Tuning a nanobody against a Psychrobacillus soli repressor

Our target is a transcriptional repressor from Psychrobacillus soli, possibly just one domain of it.

The target sequence: MSMMLQDRMNEISQVVIKKGYKMTVQRKITVQIFLEHPNGHLSSKEVYFLAKVKYPDVGIATIYRNLDLLTKIHIIEKTNFGNRLSFFDLCNEK

The starting nanobody, numbered sequentially along its chain: QVQLVESGGGLVQPGRSLRLSCAASGYNFSYSLVAWYRQAPGKQRELVASILADGSPIYADSVKGRFTISRDNGKNTVYLQMNSLKPEDTAVYYCNVVAYDYWGQGTQVTVSS

Predicted starting complex, target first:
């Protein structure tokens, strides 16, 4: 991970911790996916796919919970389509 | 109805090249993560390469430097260029749309003397 991406990971981690949550390994994996694919427009299954490429033992339920949390605290943005498929994107900085 | 059709497989000698195509109908590839998998007899299906909507590729270590994945959104098609083919590349190759878990029927690649 580049020095710029590591700085962004540290910033996001501080937000997560400040909101009262632990920055677990699997939560870090989820954030890393978005940092490496900032324009990816990723569905839940696509995030899980990309996470499993890096960490084969990651659980789908954990990925889905992390997506919900990161959306709730405004690290990522959720967009719903008419076919009930949701896509997620990294929120822009201010 | 969504259909994914793989083509371009065949029998080739080691060291030769093949280009696989995955064409979609009833589904627009432009916003999709598309993956190529392969399955050899008696083995588990394995990821070969994937390409994100923005064109960013991911490769299995066993094919890095030999295979190139690309997309042509105008033709609604994803390609897998396979160079320097080896006997261990022998498998049925499948195209997969990850978001919806759509699969094609597969195309056979055989690398043999």
């Amino acid at each position: 991970m580049s020095m710029m991406l590591q700085d962004r990971m540290n910033e996001i981690s501080q937000v997560v911790i400040k909101k009262g949550y632990k920055m677990t390994v699997q939560r870090k994996i989820t954030v890393q996916i978005f940092l490496e694919h900032p324009n990816g427009h990723l569905s839940s299954k696509e995030v899980y796919f990309l996470a499993k490429v890096k960490y084969p033992d990651v659980g789908i339920a954990t990925i889905y919970r992390n997506l919900d949390l990161l959306t709730k605290i405004h690290i990522i943005e959720k967009t719903n389509f008419g076919n009930r498929l949701s896509f997620f994107d990294l929120c822009n900085e201010k | 109805q969504v259909q994914l059709v793989e083509s371009g497989g065949g029998l080739v000698q080691p060291g030769r090249s093949l280009r696989l195509s995955c064409a979609a109908s009833g589904y627009n590839f432009s916003y999709s993560l598309v993956a190529w998998y392969r399955q050899a007899p008696g083995k588990q299906r394995e990821l070969v390469a994937s390409i994100l909507a923005d064109g960013s590729p991911i490769y299995a270590d066993s094919v890095k430097g030999r295979f190139t994945i690309s997309r042509d959104n105008g033709k609604n098609t994803v390609y897998l260029q396979m160079n320097s083919l080896k006997p261990e590349d022998t498998a049925v190759y499948y195209c997969n749309v990850v978001a919806y878990d759509y699969w094609g029927q597969g195309t056979q690649v055989t690398v043999s003397s």

Every structure here is computed, and every verdict comes from a predicted interface rather than a measured affinity.

We begin with p.Ser50Thr/p.Leu52Phe/p.Tyr100Val, which is predicted to weaken binding severely. In the starting nanobody, our current lead, CDR2's Ser50 rests against the target's Phe49 and Leu52 against its His37 and Leu50, while Tyr100 in CDR3 meets its Leu85. The mutant finds no reliable pose, and we cannot say which change is responsible.

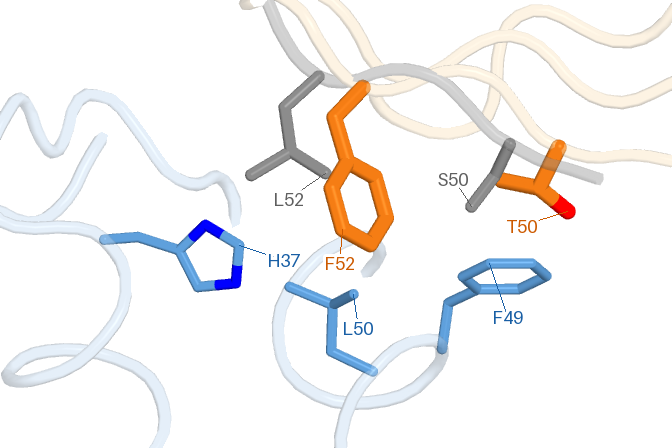
Mutations p.Leu52Phe/p.Ser50Thr near target His37, Phe49 and Leu50, with old side chains gray, new ones orange and target residues blue. In every panel, a dashed line is a polar contact in that particular model; the description keeps to bonds found in a majority of the models.

With p.Tyr31Arg/p.Ala35Pro/p.Leu52Phe, predicted binding weakens sharply. In CDR1, Tyr31 only grazes the target's Glu46, while Ala35 sits against its Phe49. Proline might distort the strand, or phenylalanine might crowd Leu52's site, but the model offers no trustworthy complex to check.

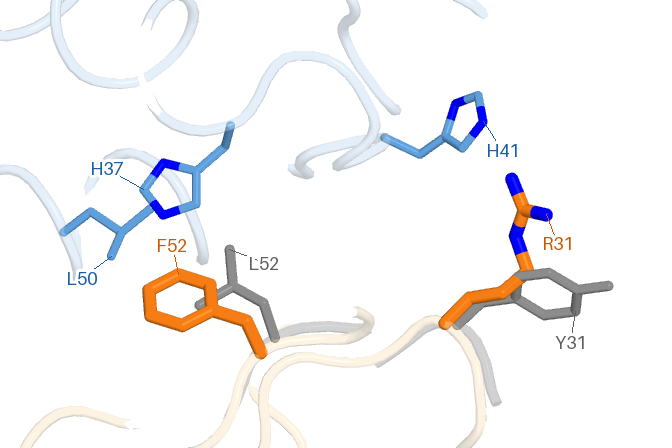
Mutations p.Leu52Phe/p.Tyr31Arg, with target His37, His41 and Leu50.

Next, p.Ser50Phe/p.Val98Ile/p.Ala99Gly is predicted to weaken binding greatly. Val98 in CDR3 lies against the target's Lys45, Glu46 and Phe49, and Ala99 against Glu46. We have enlarged both neighbors of Phe49 and removed a methyl group beside Glu46, and the pose becomes uncertain.

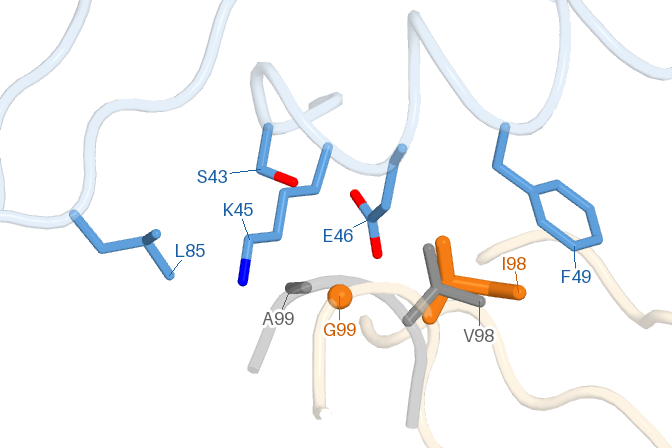
Mutations p.Val98Ile/p.Ala99Gly laid onto the lead's pose, with target Ser43, Lys45, Glu46, Phe49 and Leu85.

Take p.Ala99Gly alone, and the model predicts much weaker binding, with no dependable pose. Glycine gives up the methyl group that meets the target's Glu46 and makes the backbone more flexible; either could matter. This mutation alone could account for the previous result.

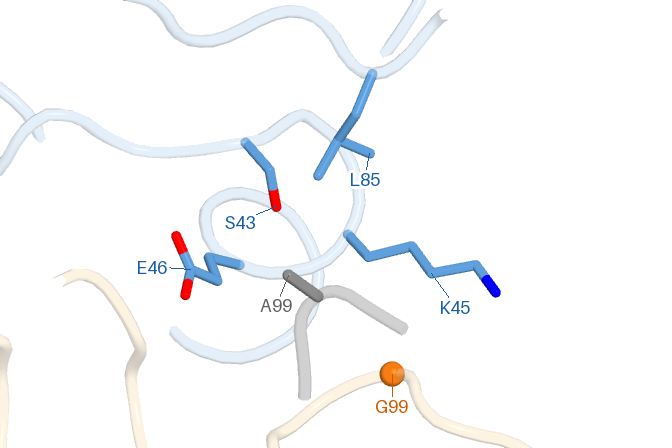
Mutation p.Ala99Gly laid onto the lead's pose, with target Ser43, Lys45, Glu46 and Leu85.

The mutant p.Ile58Pro/p.Ala99Gly/p.Tyr100Ala is predicted to weaken binding drastically. Ile58 in CDR2 just brushes the target's Leu50 and Val53, and alanine at 100 removes the ring beside its Leu85. No convincing complex forms, but with Gly99 present we learn little about the other mutations.

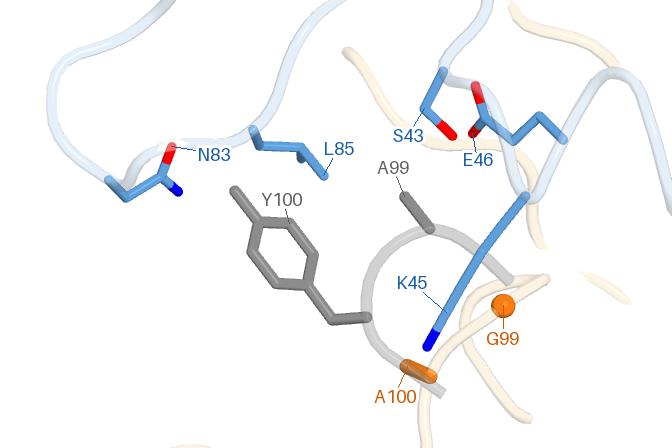
Mutations p.Ala99Gly/p.Tyr100Ala laid onto the lead's pose, with target Ser43, Lys45, Glu46, Asn83 and Leu85.

By itself, p.Tyr31Arg leaves predicted binding essentially unchanged, so we keep tyrosine. You might expect arginine to pair with the target's Glu46, but it only skims that residue, as tyrosine does. The earlier loss therefore probably involves Pro35 or Phe52.

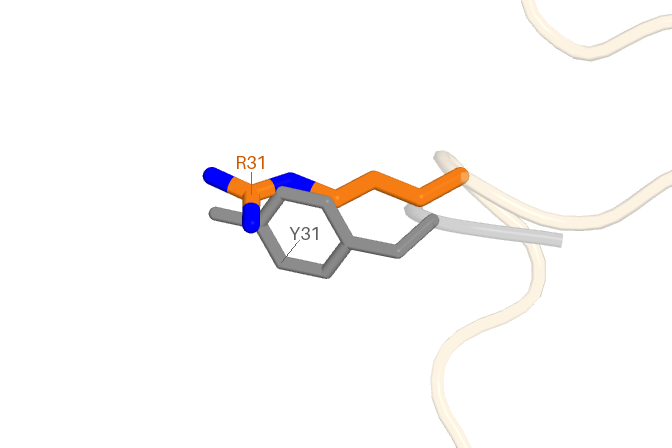
Mutation p.Tyr31Arg, with no target residue close enough to draw.

For p.Tyr100Pro, the prediction is far weaker binding. The tyrosine against the target's Leu85 is gone, and no clear pose remains. Proline also restricts the backbone and lacks an amide hydrogen, so the trouble may lie in the shape of this short CDR3.

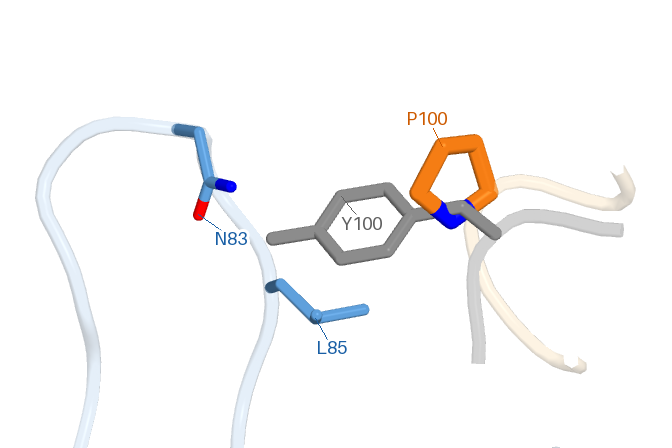
Mutation p.Tyr100Pro laid onto the lead's pose, with target Asn83 and Leu85.

Now p.Ala35Ile/p.Ser50Gly, which is predicted to weaken binding heavily. Both original residues, along with framework Leu47, cradle the target's Phe49. Adding bulk on one side and removing it on the other may spoil that seat, though the model cannot place the mutant reliably.

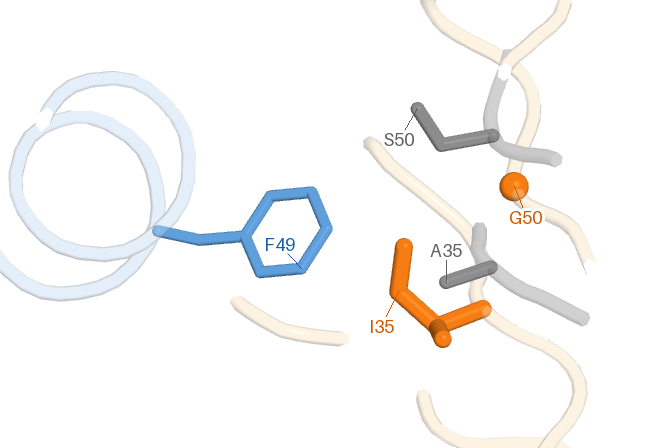
Mutations p.Ala35Ile/p.Ser50Gly beside target Phe49.

The single mutation p.Leu33Tyr is predicted to weaken binding profoundly. Leu33 in CDR1 makes a backbone hydrogen bond to the target's Glu46 and nestles against Glu46, Phe49 and Leu50, all on a helix. With tyrosine there is no credible pose; presumably its long, rigid side chain does not fit.

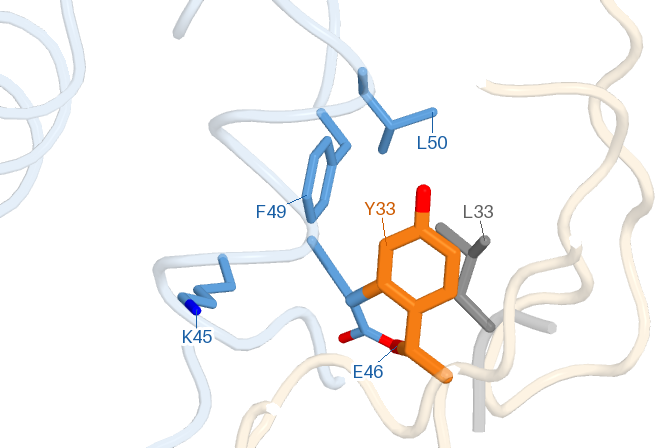
Mutation p.Leu33Tyr, with target Lys45, Glu46, Phe49 and Leu50.

The combination p.Leu33Ile/p.Ala53Arg/p.Tyr100Glu is predicted to strengthen binding, and it becomes the current lead. Ile33, the same size as leucine, preserves the hydrogen bond and the packing. In CDR2, where Ala53 has no steady contact, arginine reaches out to form a salt bridge with the target's Glu46 and a hydrogen bond to the backbone of its His41. The nanobody's Ser32 also gains a hydrogen bond to Glu46, while Glu100 only brushes the target's Lys45 and Leu85. Arginine is a tempting explanation, but no mutant isolates it.

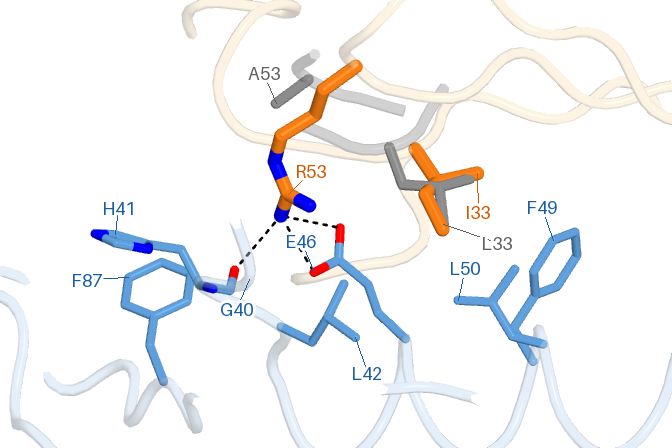
Mutations p.Leu33Ile/p.Ala53Arg, with target Gly40, His41, Glu46, Phe49, Leu50 and Phe87.

Against this lead, p.Ala99Trp/p.Glu100Asp is predicted to weaken binding dramatically. Aspartate shortens a side chain in only light contact, while tryptophan puts a large ring system where a methyl group meets the target's Glu46. Crowding is plausible, but the pose is unresolved and the mutations are not separated.

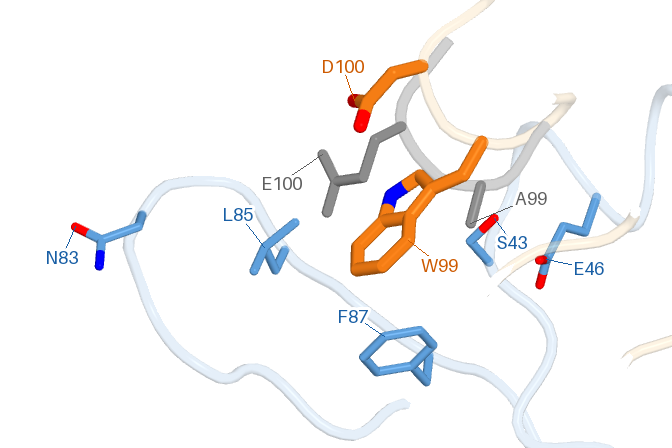
Mutations p.Ala99Trp/p.Glu100Asp, with target Ser43, Glu46, Asn83, Leu85 and Phe87.

With p.Ser32Phe in CDR1, predicted binding strengthens, and this mutant takes over as the current lead. Serine's hydrogen bond to the target's Glu46 disappears, as does Arg53's salt bridge. In exchange, the ring settles against Leu85 and Phe87 on a target strand. Covering that hydrophobic patch seems to be worth more than those polar contacts, which must compete with water.

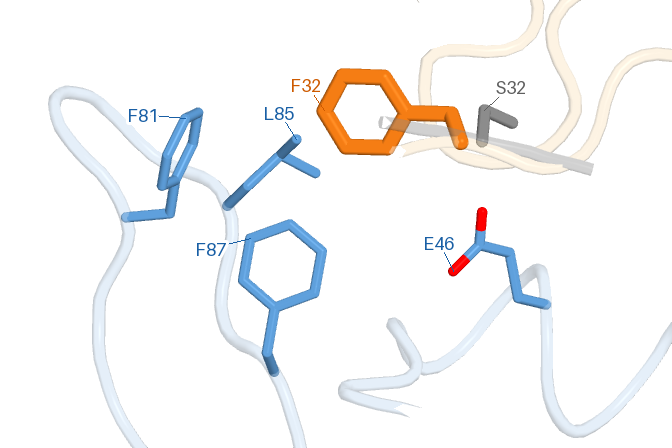
Mutation p.Ser32Phe, with target Glu46, Phe81, Leu85 and Phe87.

The CDR2 mutation p.Pro57Ala makes no appreciable difference to predicted binding. Neither residue holds a steady contact with the target, and proline's rigidity appears dispensable here. The current lead keeps Pro57.

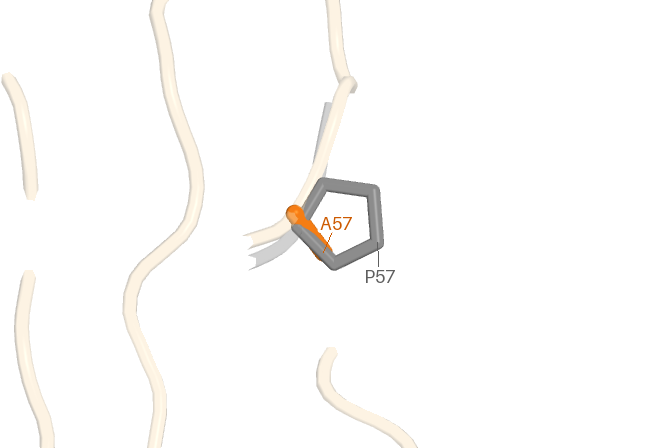
Mutation p.Pro57Ala, with no target residue within drawing range.

Then we have p.Phe32Gly/p.Val98Gln, predicted to weaken binding very substantially. Glycine removes the ring from the target's Leu85 and Phe87, and glutamine brings a longer, polar side chain to Val98's place against Lys45, Glu46 and Phe49. Either could explain why the model settles on no firm pose.

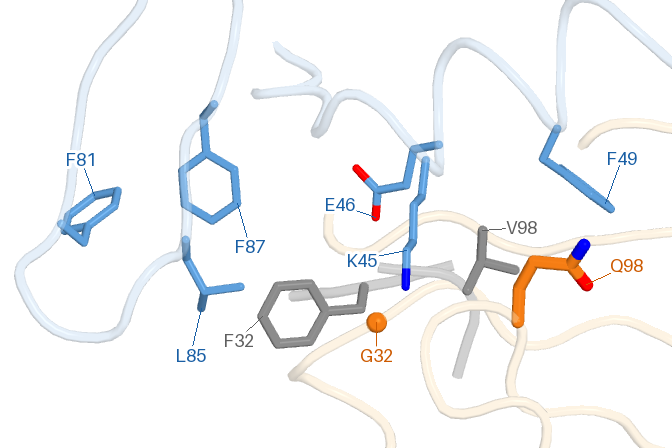
Mutations p.Val98Gln/p.Phe32Gly, with target Lys45, Glu46, Phe49, Phe81, Leu85 and Phe87.

The pair p.Phe29Ile/p.Asp54Asn is predicted to strengthen binding, and both mutations pass into the current lead. One trims a hydrophobic residue in CDR1, and the other removes a negative charge from CDR2. Neither position touches the target steadily, before or after, so the contacts do not explain the gain.

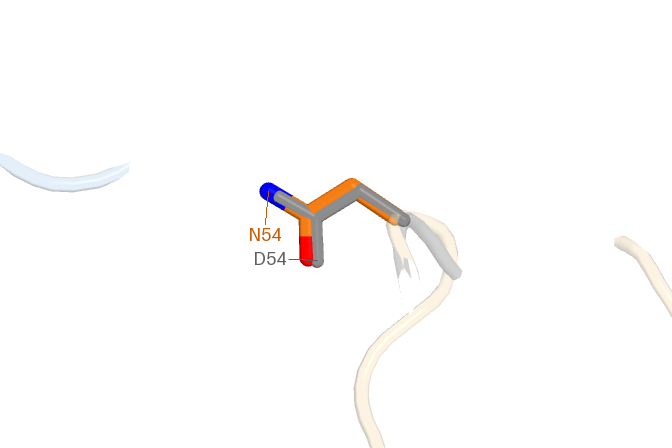
Mutation p.Asp54Asn, with no target residue near enough to show.

With p.Phe32Ala/p.Ile33Leu/p.Glu100Pro, predicted binding is far weaker. Alanine gives up the ring against the target's Leu85 and Phe87, and proline replaces a glutamate that by now rests on Leu85. No reliable pose emerges. Leucine at 33 is accommodated in the starting design, whereas proline at 100 is damaging there by itself, so Pro100 and Ala32 are the likelier causes.

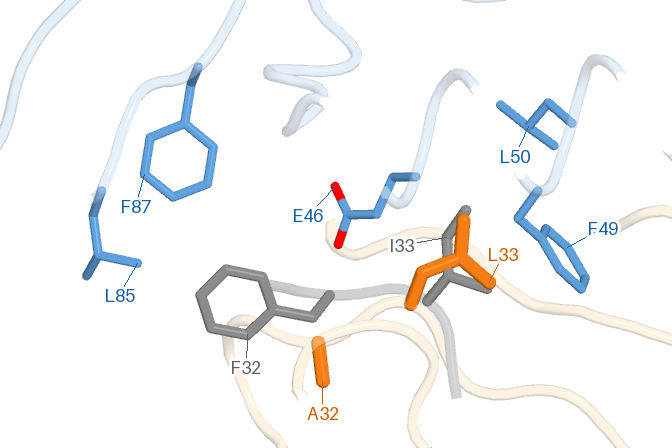
Mutations p.Ile33Leu/p.Phe32Ala, with target Glu46, Phe49, Leu50, Leu85 and Phe87.

The best design overall therefore carries p.Phe29Ile/p.Ser32Phe/p.Leu33Ile/p.Ala53Arg/p.Asp54Asn/p.Tyr100Glu. It has a confidently modelled interface and is predicted to bind far more strongly than the start.

Its sequence: QVQLVESGGGLVQPGRSLRLSCAASGYNISYFIVAWYRQAPGKQRELVASILRNGSPIYADSVKGRFTISRDNGKNTVYLQMNSLKPEDTAVYYCNVVAEDYWGQGTQVTVSS

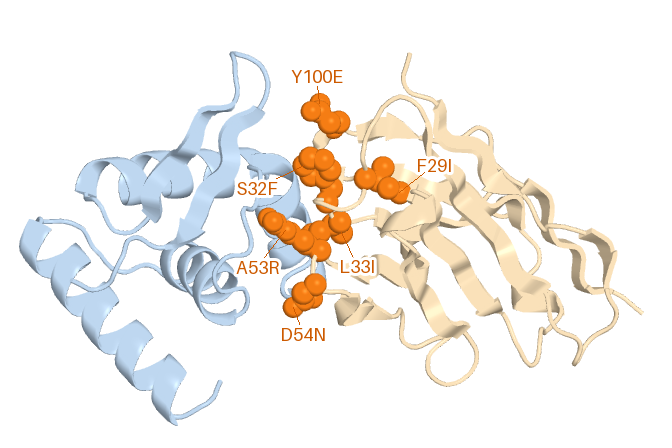
The whole final complex, with the target pale blue, the nanobody pale orange and side chains that differ from the start as orange spheres.

So what does this target want? The predictions favor a compact surface against the helix bearing its Lys45, Glu46, Phe49 and Leu50. On the nanobody, that means isoleucine or leucine at 33, with its backbone hydrogen bond to Glu46, alanine at 99, and Ala35, Leu47, Ser50 and Val98 around Phe49. They also favor phenylalanine at 32, covering the target's Leu85 and Phe87, even at the cost of polar contacts. Arg53 ends up resting against the target's His41, though its own contribution is untested, and position 100 accepts tyrosine or glutamate beside Leu85.

The predictions argue most clearly against tyrosine at 33, glycine at 99 and proline at 100, each costly on its own. Be wary, too, of resizing the residues around the target's Phe49, enlarging Leu52 or Ala99, or shrinking Phe32, although that evidence comes only from combined mutations.